# Fitting a minibinder to an M1 aminopeptidase domain

A proline in one of the target's loops lies in the midst of this site, flanked by helices rich in aromatic side chains. The target is a peptidase M1 membrane alanine aminopeptidase domain-containing protein from the FCB group of bacteria, and the binder is a 64-residue miniprotein. All structures and outcomes here are model predictions, and experiments might show otherwise.

Target sequence: MTPELLGQVAYNKPATGLYLLRHAILDSTRFDSAFREYIRRWAFKHPTPADFFRSMEDGVGEDLSYFWRGWFLRTDVVDQAVDSVRTSRDSSGTTYTTIYLSSPGGLPMPVDLRLTFADGSLENTRLPVEAWFEGNHFTYVRIFPKELVKIEIDPDKNFPDVRRQNNTWTKSEAASARP

Starting binder: MKVVTYRIDLKEFGSKAEEVEKEVSEEDAEILEWFKNLHLESTSPEFKQFYLGLLGFSTVLKME

Structure prediction before any mutation:
Amino acid sequence: MTPELLGQVAYNKPATGLYLLRHAILDSTRFDSAFREYIRRWAFKHPTPADFFRSMEDGVGEDLSYFWRGWFLRTDVVDQAVDSVRTSRDSSGTTYTTIYLSSPGGLPMPVDLRLTFADGSLENTRLPVEAWFEGNHFTYVRIFPKELVKIEIDPDKNFPDVRRQNNTWTKSEAASARP
Amino acid sequence: MKVVTYRIDLKEFGSKAEEVEKEVSEEDAEILEWFKNLHLESTSPEFKQFYLGLLGFSTVLKME
Repeated sequence: MTPELLGQVAYNKPATGLYLLRHAILDSTRFDSAFREYIRRWAFKHPTPADFFRSMEDGVGEDLSYFWRGWFLRTDVVDQAVDSVRTSRDSSGTTYTTIYLSSPGGLPMPVDLRLTFADGSLENTRLPVEAWFEGNHFTYVRIFPKELVKIEIDPDKNFPDVRRQNNTWTKSEAASARP
Repeated sequence: MKVVTYRIDLKEFGSKAEEVEKEVSEEDAEILEWFKNLHLESTSPEFKQFYLGLLGFSTVLKME
């Protein structure tokens, strides 16, 4: 085991998960209120992880089962990918862009997308964590008035993606030809 | 009272955690010690990782 991996084992996954829950999924106000109530109720006792999970859910008013499972109970990792992009045209002449996304790491997180168009303009959007609730694949369909030429997942590195090589798609002129 | 903690940079996942020293109240120091003892005393690997996570996160939170 490398020194970097040993450091990650000591401090990273559960603590990183709680930081992401506070900053990226919830907000600091709701998180901190629930966390303070947990401390008030459980300090100097012997709570289990389940006691923490229940106290946090009660305090924030949300079902966070997916989060506890991914960050605390399983060894899943954040790994999000752009698998492919297709264009298609319906009978009215409308062109649809279909972006096939996957989560090969299995740990659901919001998906930050930066879209680059042929004129150099950019669109930034975040798909919610619910995109992964039906499985590790998500089909994102859009109608763009401009030609999409690049997609980048998590360009600002807000999430701990373990394999960033699969985060980028760039349009190939030949590959965009329609059947 | 002064404690030693770690700063974690989430935008550079896999980066080495930076060790820092910070002032905390006596009450906060007792909470951090409580999490440390839960971690040390647990025999379940899953529980040990959970309490270590609480210790690491709480140290960061108390320093903010």

That proline is the target's Pro47. Each mutant is compared with its parent, the best design so far, and every mutated residue belongs to the binder.

## The aromatic core and its neighbors

Does the binder bind better with phenylalanine in place of Leu10 and leucine in place of Phe50? No, it is predicted to bind far worse. In the parent, loop residue Leu10 rests on the target's Tyr19 and Leu20, while Phe50, in the second helix, meets the target's Pro49, Phe52 and Phe72. The mutant has no reliable placement, so crowding at one position cannot be told from lost ring contact at the other.

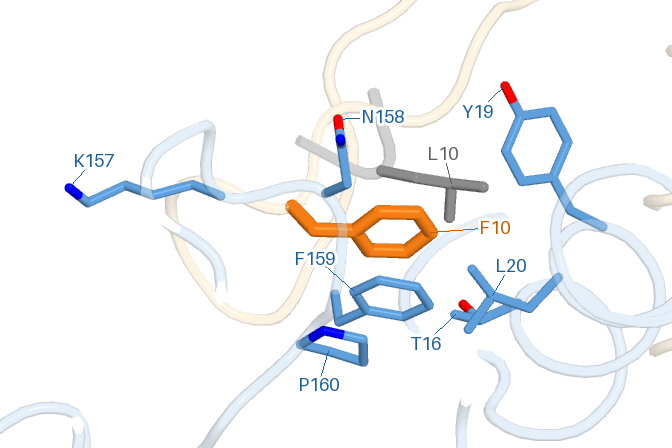
Phenylalanine in place of Leu10 near the target's Tyr19 and Leu20, with the old side chain gray, the new one orange and target residues blue. These views use one predicted model apiece and draw its polar contacts as dashes; the text goes by what most predictions agree on, which may be fewer bonds.

Is binding impaired by alanine in place of Ile31 and methionine in place of Trp34? Yes, severely, in the prediction. In the parent's first helix, Ile31 covers the target's Ile39 and Phe44. Trp34 lies against the target's Trp42, Ala43, Phe44 and Pro47 and hydrogen-bonds to its Lys45 backbone. The mutant cannot be docked with confidence, plausibly because both side chains shrink and methionine lacks the indole's hydrogen-bond donor.

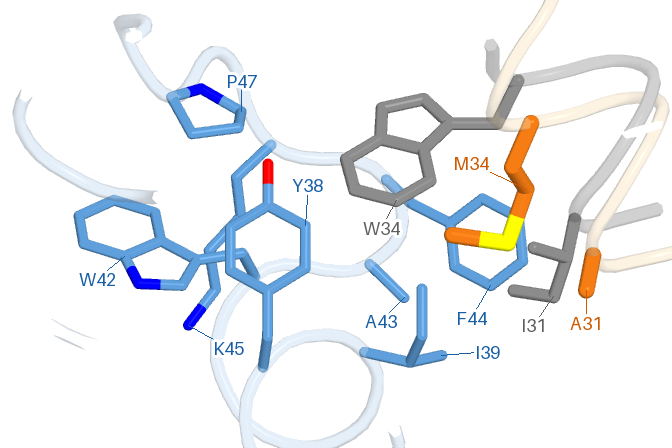
Alanine in place of Ile31 and methionine in place of Trp34, overlaid on the parent's pose near the target's Ile39, Phe44 and Lys45.

True or false: leucine in place of Phe47, isoleucine in place of Phe50 and alanine in place of Leu54 would favor binding. False; they are predicted to disfavor it strongly. These second-helix residues together cover the target's Thr48, Pro49, Phe52 and Phe72. No dependable pose emerges, perhaps because too much hydrophobic surface goes at once.

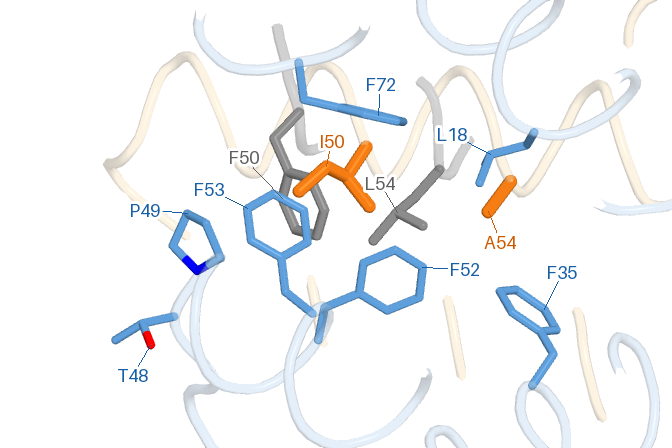
Isoleucine in place of Phe50 and alanine in place of Leu54, near the target's Pro49, Phe52 and Phe72.

## Along the second helix

What's the verdict on tyrosine in place of Phe47 and glutamine in place of Val60? Favorable: predicted binding improves. Tyr47 keeps the ring's contacts with the target's Thr48 and Pro49. Gln60 reaches the target's Tyr19, where valine had no steady partner, and the binder's Gly53 backbone gains a hydrogen bond to the target's Asn12. Either mutation could be responsible, and both pass into the new parent.

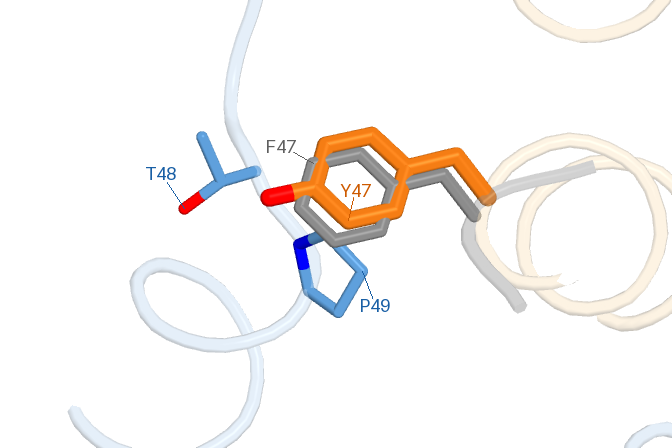
Tyrosine in place of Phe47, beside the target's Thr48 and Pro49.

Are isoleucine in place of Lys22, lysine in place of Glu30 and phenylalanine in place of Gly56 a gain or a loss? Seemingly a gain in predicted binding. Position 22 stays off the interface, and position 30 touches the target's Phe44 with either charge. Glycine only grazes the target's Val9, whereas Phe56 settles against it. That added nonpolar contact is a plausible cause, though not an isolated one. All three are carried forward.

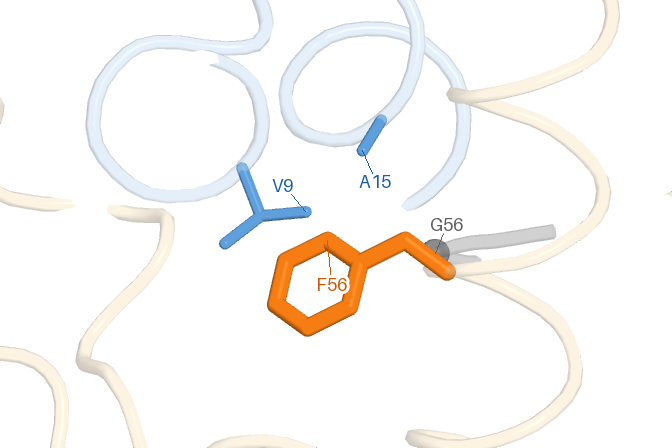
Phenylalanine in place of Gly56, near the target's Val9 and Ala15.

Are alanine in place of Tyr47 and tryptophan in place of Gln49 likely to make the binder stickier? No, predicted binding is about unchanged, and the parent stays. Ala47 keeps the target's Pro49 but loses Thr48. Trp49 adds the target's Gln8 and Asn12 to glutamine's contact with Pro14. The changes may offset each other, or neither may matter much.

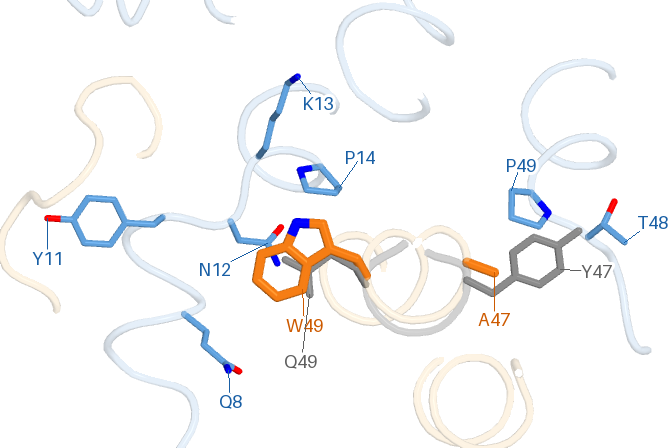
Tryptophan in place of Gln49 and alanine in place of Tyr47, near the target's Gln8, Asn12, Pro14 and Pro49.

## The target's proline loop and facing helices

Does the binder bind better with glutamine in place of Leu38 and asparagine in place of Tyr47? No, it is predicted to bind about the same, so neither is kept. Leu38 lies against the target's His46 and Pro47, which glutamine only brushes. Asn47 still meets the target's Pro49. With alanine also tolerated, position 47 appears not to need a ring.

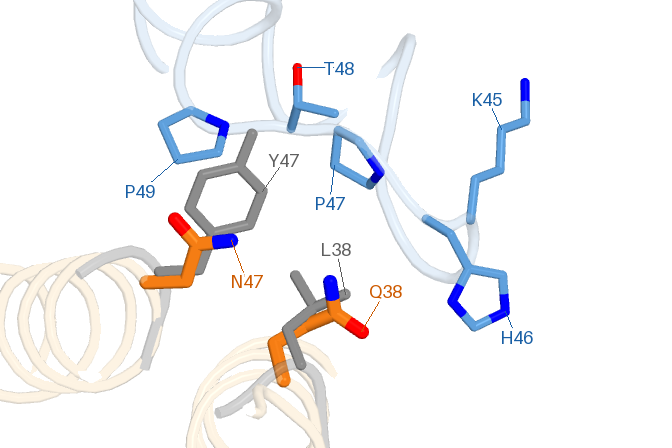
Glutamine in place of Leu38 and asparagine in place of Tyr47, along the target's Lys45 to Pro49.

Is binding impaired by methionine in place of Phe50 and arginine in place of Phe57? Yes, the model finds it impaired. Met50 retains the target's Pro49 and Phe72 but loses Phe52 and Phe53. Arg57 loses the target's Tyr19 and brings a positive charge near its Arg22, among hydrophobic residues such as Leu18 and Phe31. Poorer packing and repulsion may both contribute.

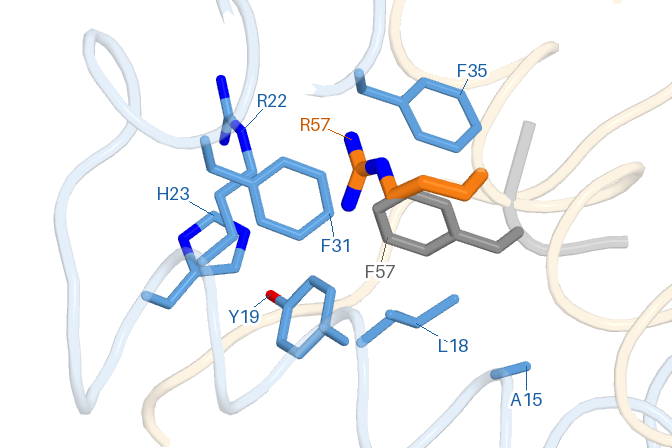
Arginine in place of Phe57, among the target's Leu18, Tyr19, Arg22 and Phe31.

True or false: valine in place of Ile8 and valine in place of Gln49 would favor binding. False; predicted binding is essentially unaffected, and the parent stands. Loop position 8 trades the target's Ala10 for Asn12, while Val49 keeps the target's Pro14 and adds Tyr11. Position 49 seems to accept quite different side chains.

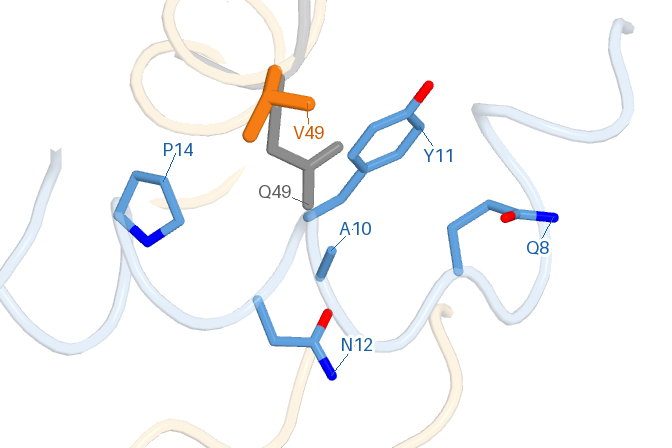
Valine in place of Gln49, near the target's Tyr11 and Pro14.

What's the verdict on asparagine in place of Ile31 and lysine in place of Tyr51? Unfavorable, with far weaker predicted binding and no trustworthy pose. Asparagine is a polar substitute for a residue covering the target's Ile39 and Phe44. Lysine removes the tyrosine that hydrogen-bonds to the target's Pro47 backbone. Either could explain the loss.

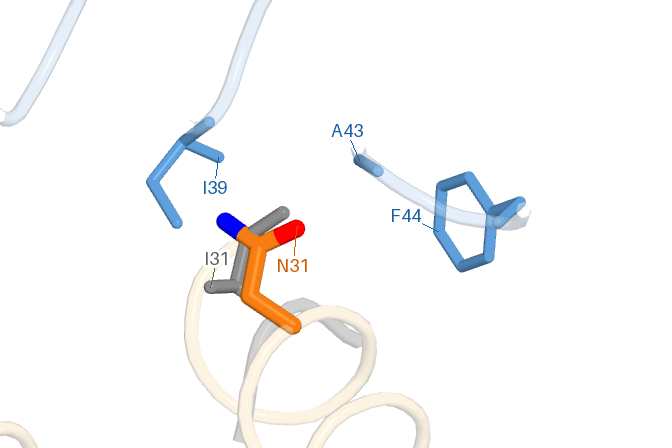
Asparagine in place of Ile31, near the target's Ile39 and Phe44.

## The rim of the site

Are threonine in place of Glu41 and lysine in place of Glu64 a gain or a loss? Seemingly neither; the prediction is a wash, and the parent stays. Glu41's faint contact with the target's His46 disappears, as does the terminal Glu64's salt bridge with the target's Arg22. Such a bridge may be worth little when water competes for both charges.

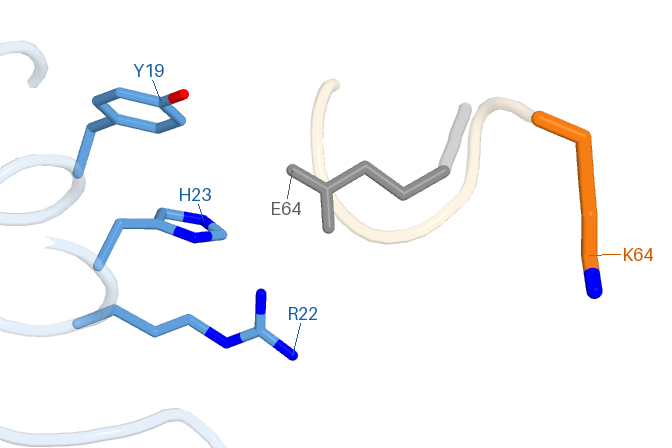
Lysine in place of Glu64, near the target's Arg22.

Are phenylalanine in place of Glu46 and glutamate in place of Gln60 likely to make the binder stickier? Yes, likely stickier, by the model's estimate. Glu46 has no steady partner, but Phe46 reaches the target's Pro49, Phe72 and Leu73. Position 60 makes no lasting contact in either this parent or the mutant. The newly covered hydrophobic patch is the likelier explanation, and both mutations are kept.

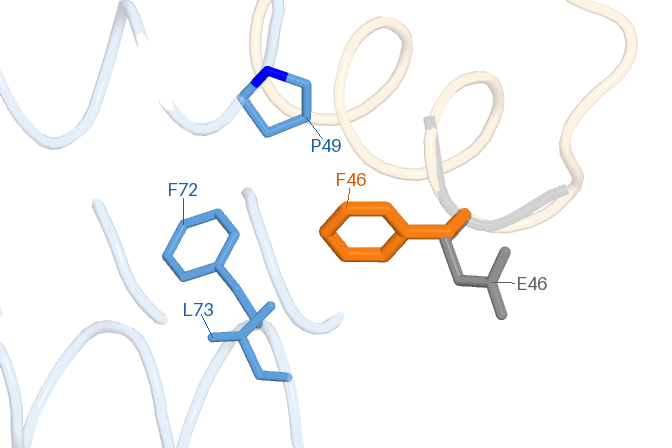
Phenylalanine in place of Glu46, against the target's Pro49, Phe72 and Leu73.

## The binder's loop and second helix

Does the binder bind better with tyrosine in place of Lys11 and valine in place of Phe50? No, predicted binding is far worse. Lys11 rests on the target's Tyr19, whereas Tyr11 merely skims its Pro160, and the binder's nearby Phe13 loses the target's Thr16, Asn158 and Phe159. Val50 falls short of the target's Phe52. Both the loop and the helix may be paying a price.

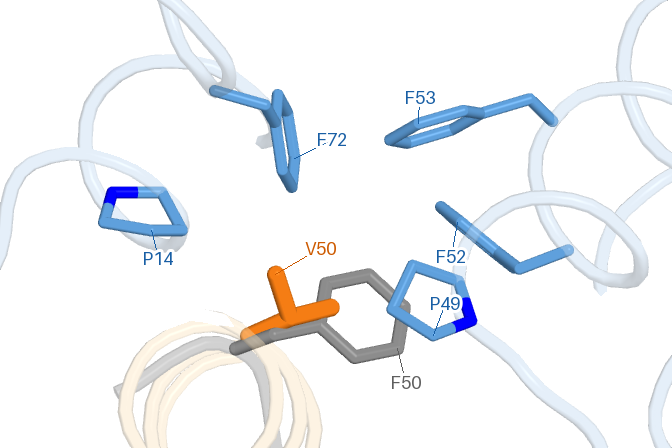
Valine in place of Phe50, near the target's Pro49, Phe52 and Phe72.

Is binding impaired by lysine in place of Tyr6, leucine in place of Phe50 and leucine in place of Phe57? Yes, it is predicted to be badly impaired, and the pose shifts. Lys6, on the first strand, gives up the target's Thr2 and Leu6. Leu50 keeps the target's Phe52 but loses Pro49 and Phe72, and Leu57 loses the target's Phe35. Leucine seems too small to span these surfaces, though the mutations share the blame.

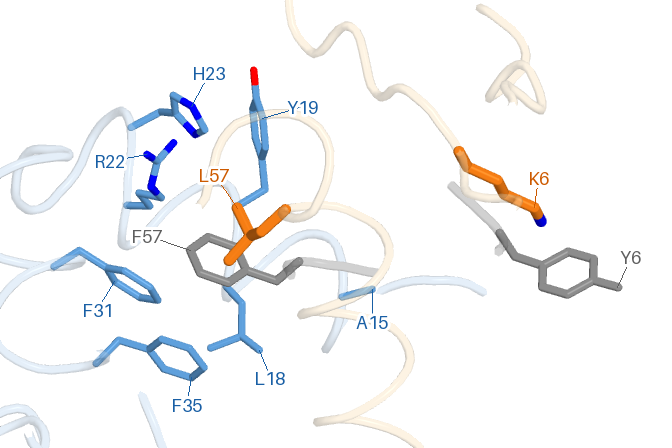
Leucine in place of Phe57 and lysine in place of Tyr6, with the target's Leu18, Tyr19, Phe31 and Phe35.

True or false: methionine in place of Gly14 and serine in place of Phe56 would favor binding. False; they are expected to disfavor it. Met14, like glycine, only brushes the target, and may restrict the binder's loop. Ser56 loses the target's Val9 and Asn12, consistent with a benefit from bulk there. Still, the Val9 contact also lapses in some neutral mutants, so it is not the whole explanation.

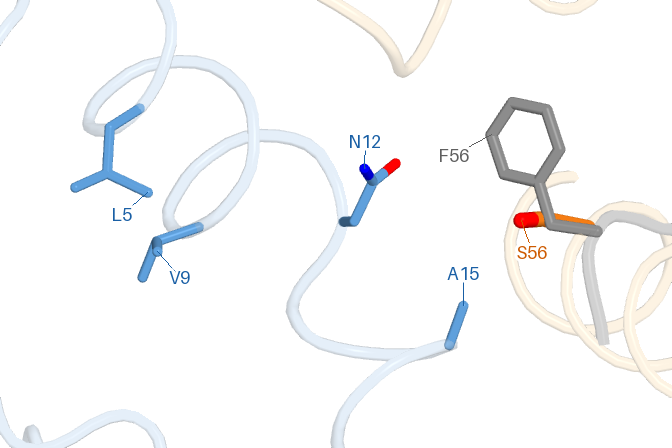
Serine in place of Phe56, near the target's Val9, Asn12 and Ala15.

## What the predictions favor

The best design carries Ile22, Lys30, Phe46, Tyr47, Phe56 and Glu60. It has a confidently modeled interface and is predicted to bind far better than the start.

Final binder: MKVVTYRIDLKEFGSKAEEVEIEVSEEDAKILEWFKNLHLESTSPFYKQFYLGLLFFSTELKME

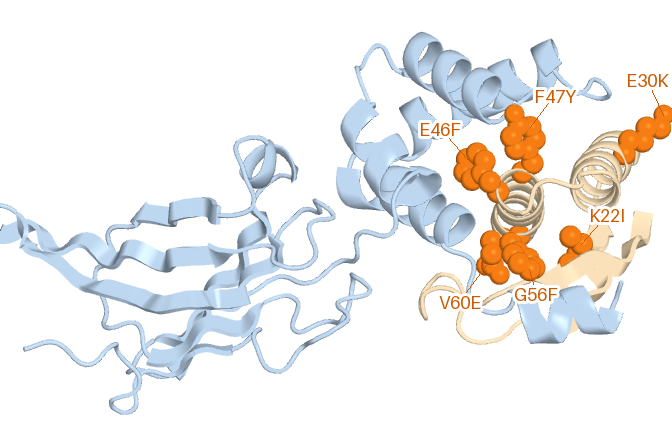
The final complex, with the target pale blue, the binder pale orange and side chains that differ from the start as orange spheres.

The predictions favor broad hydrophobic coverage, although no mutation is tested alone. The binder's Phe50 has the strongest case, spanning the target's Pro49, Phe52 and Phe72: every mutant that replaces it fares worse. Phe57 suits the hydrophobic surface around the target's Leu18 and Phe31, and aromatic rings at binder positions 46 and 56 accompany gains.

On the binder's first helix, the model favors a bulky nonpolar residue at 31 and tryptophan at 34. Trp34 and the second helix's Tyr51 also supply hydrogen bonds to the backbone of the target's proline loop. Binder positions 8, 38, 41, 47, 49 and 64 look more forgiving.

The changes to avoid, on these predictions, are shrinking the core rings, making binder position 31 small or polar, removing those backbone hydrogen bonds, and putting a positive charge at binder position 57 beside the target's Arg22.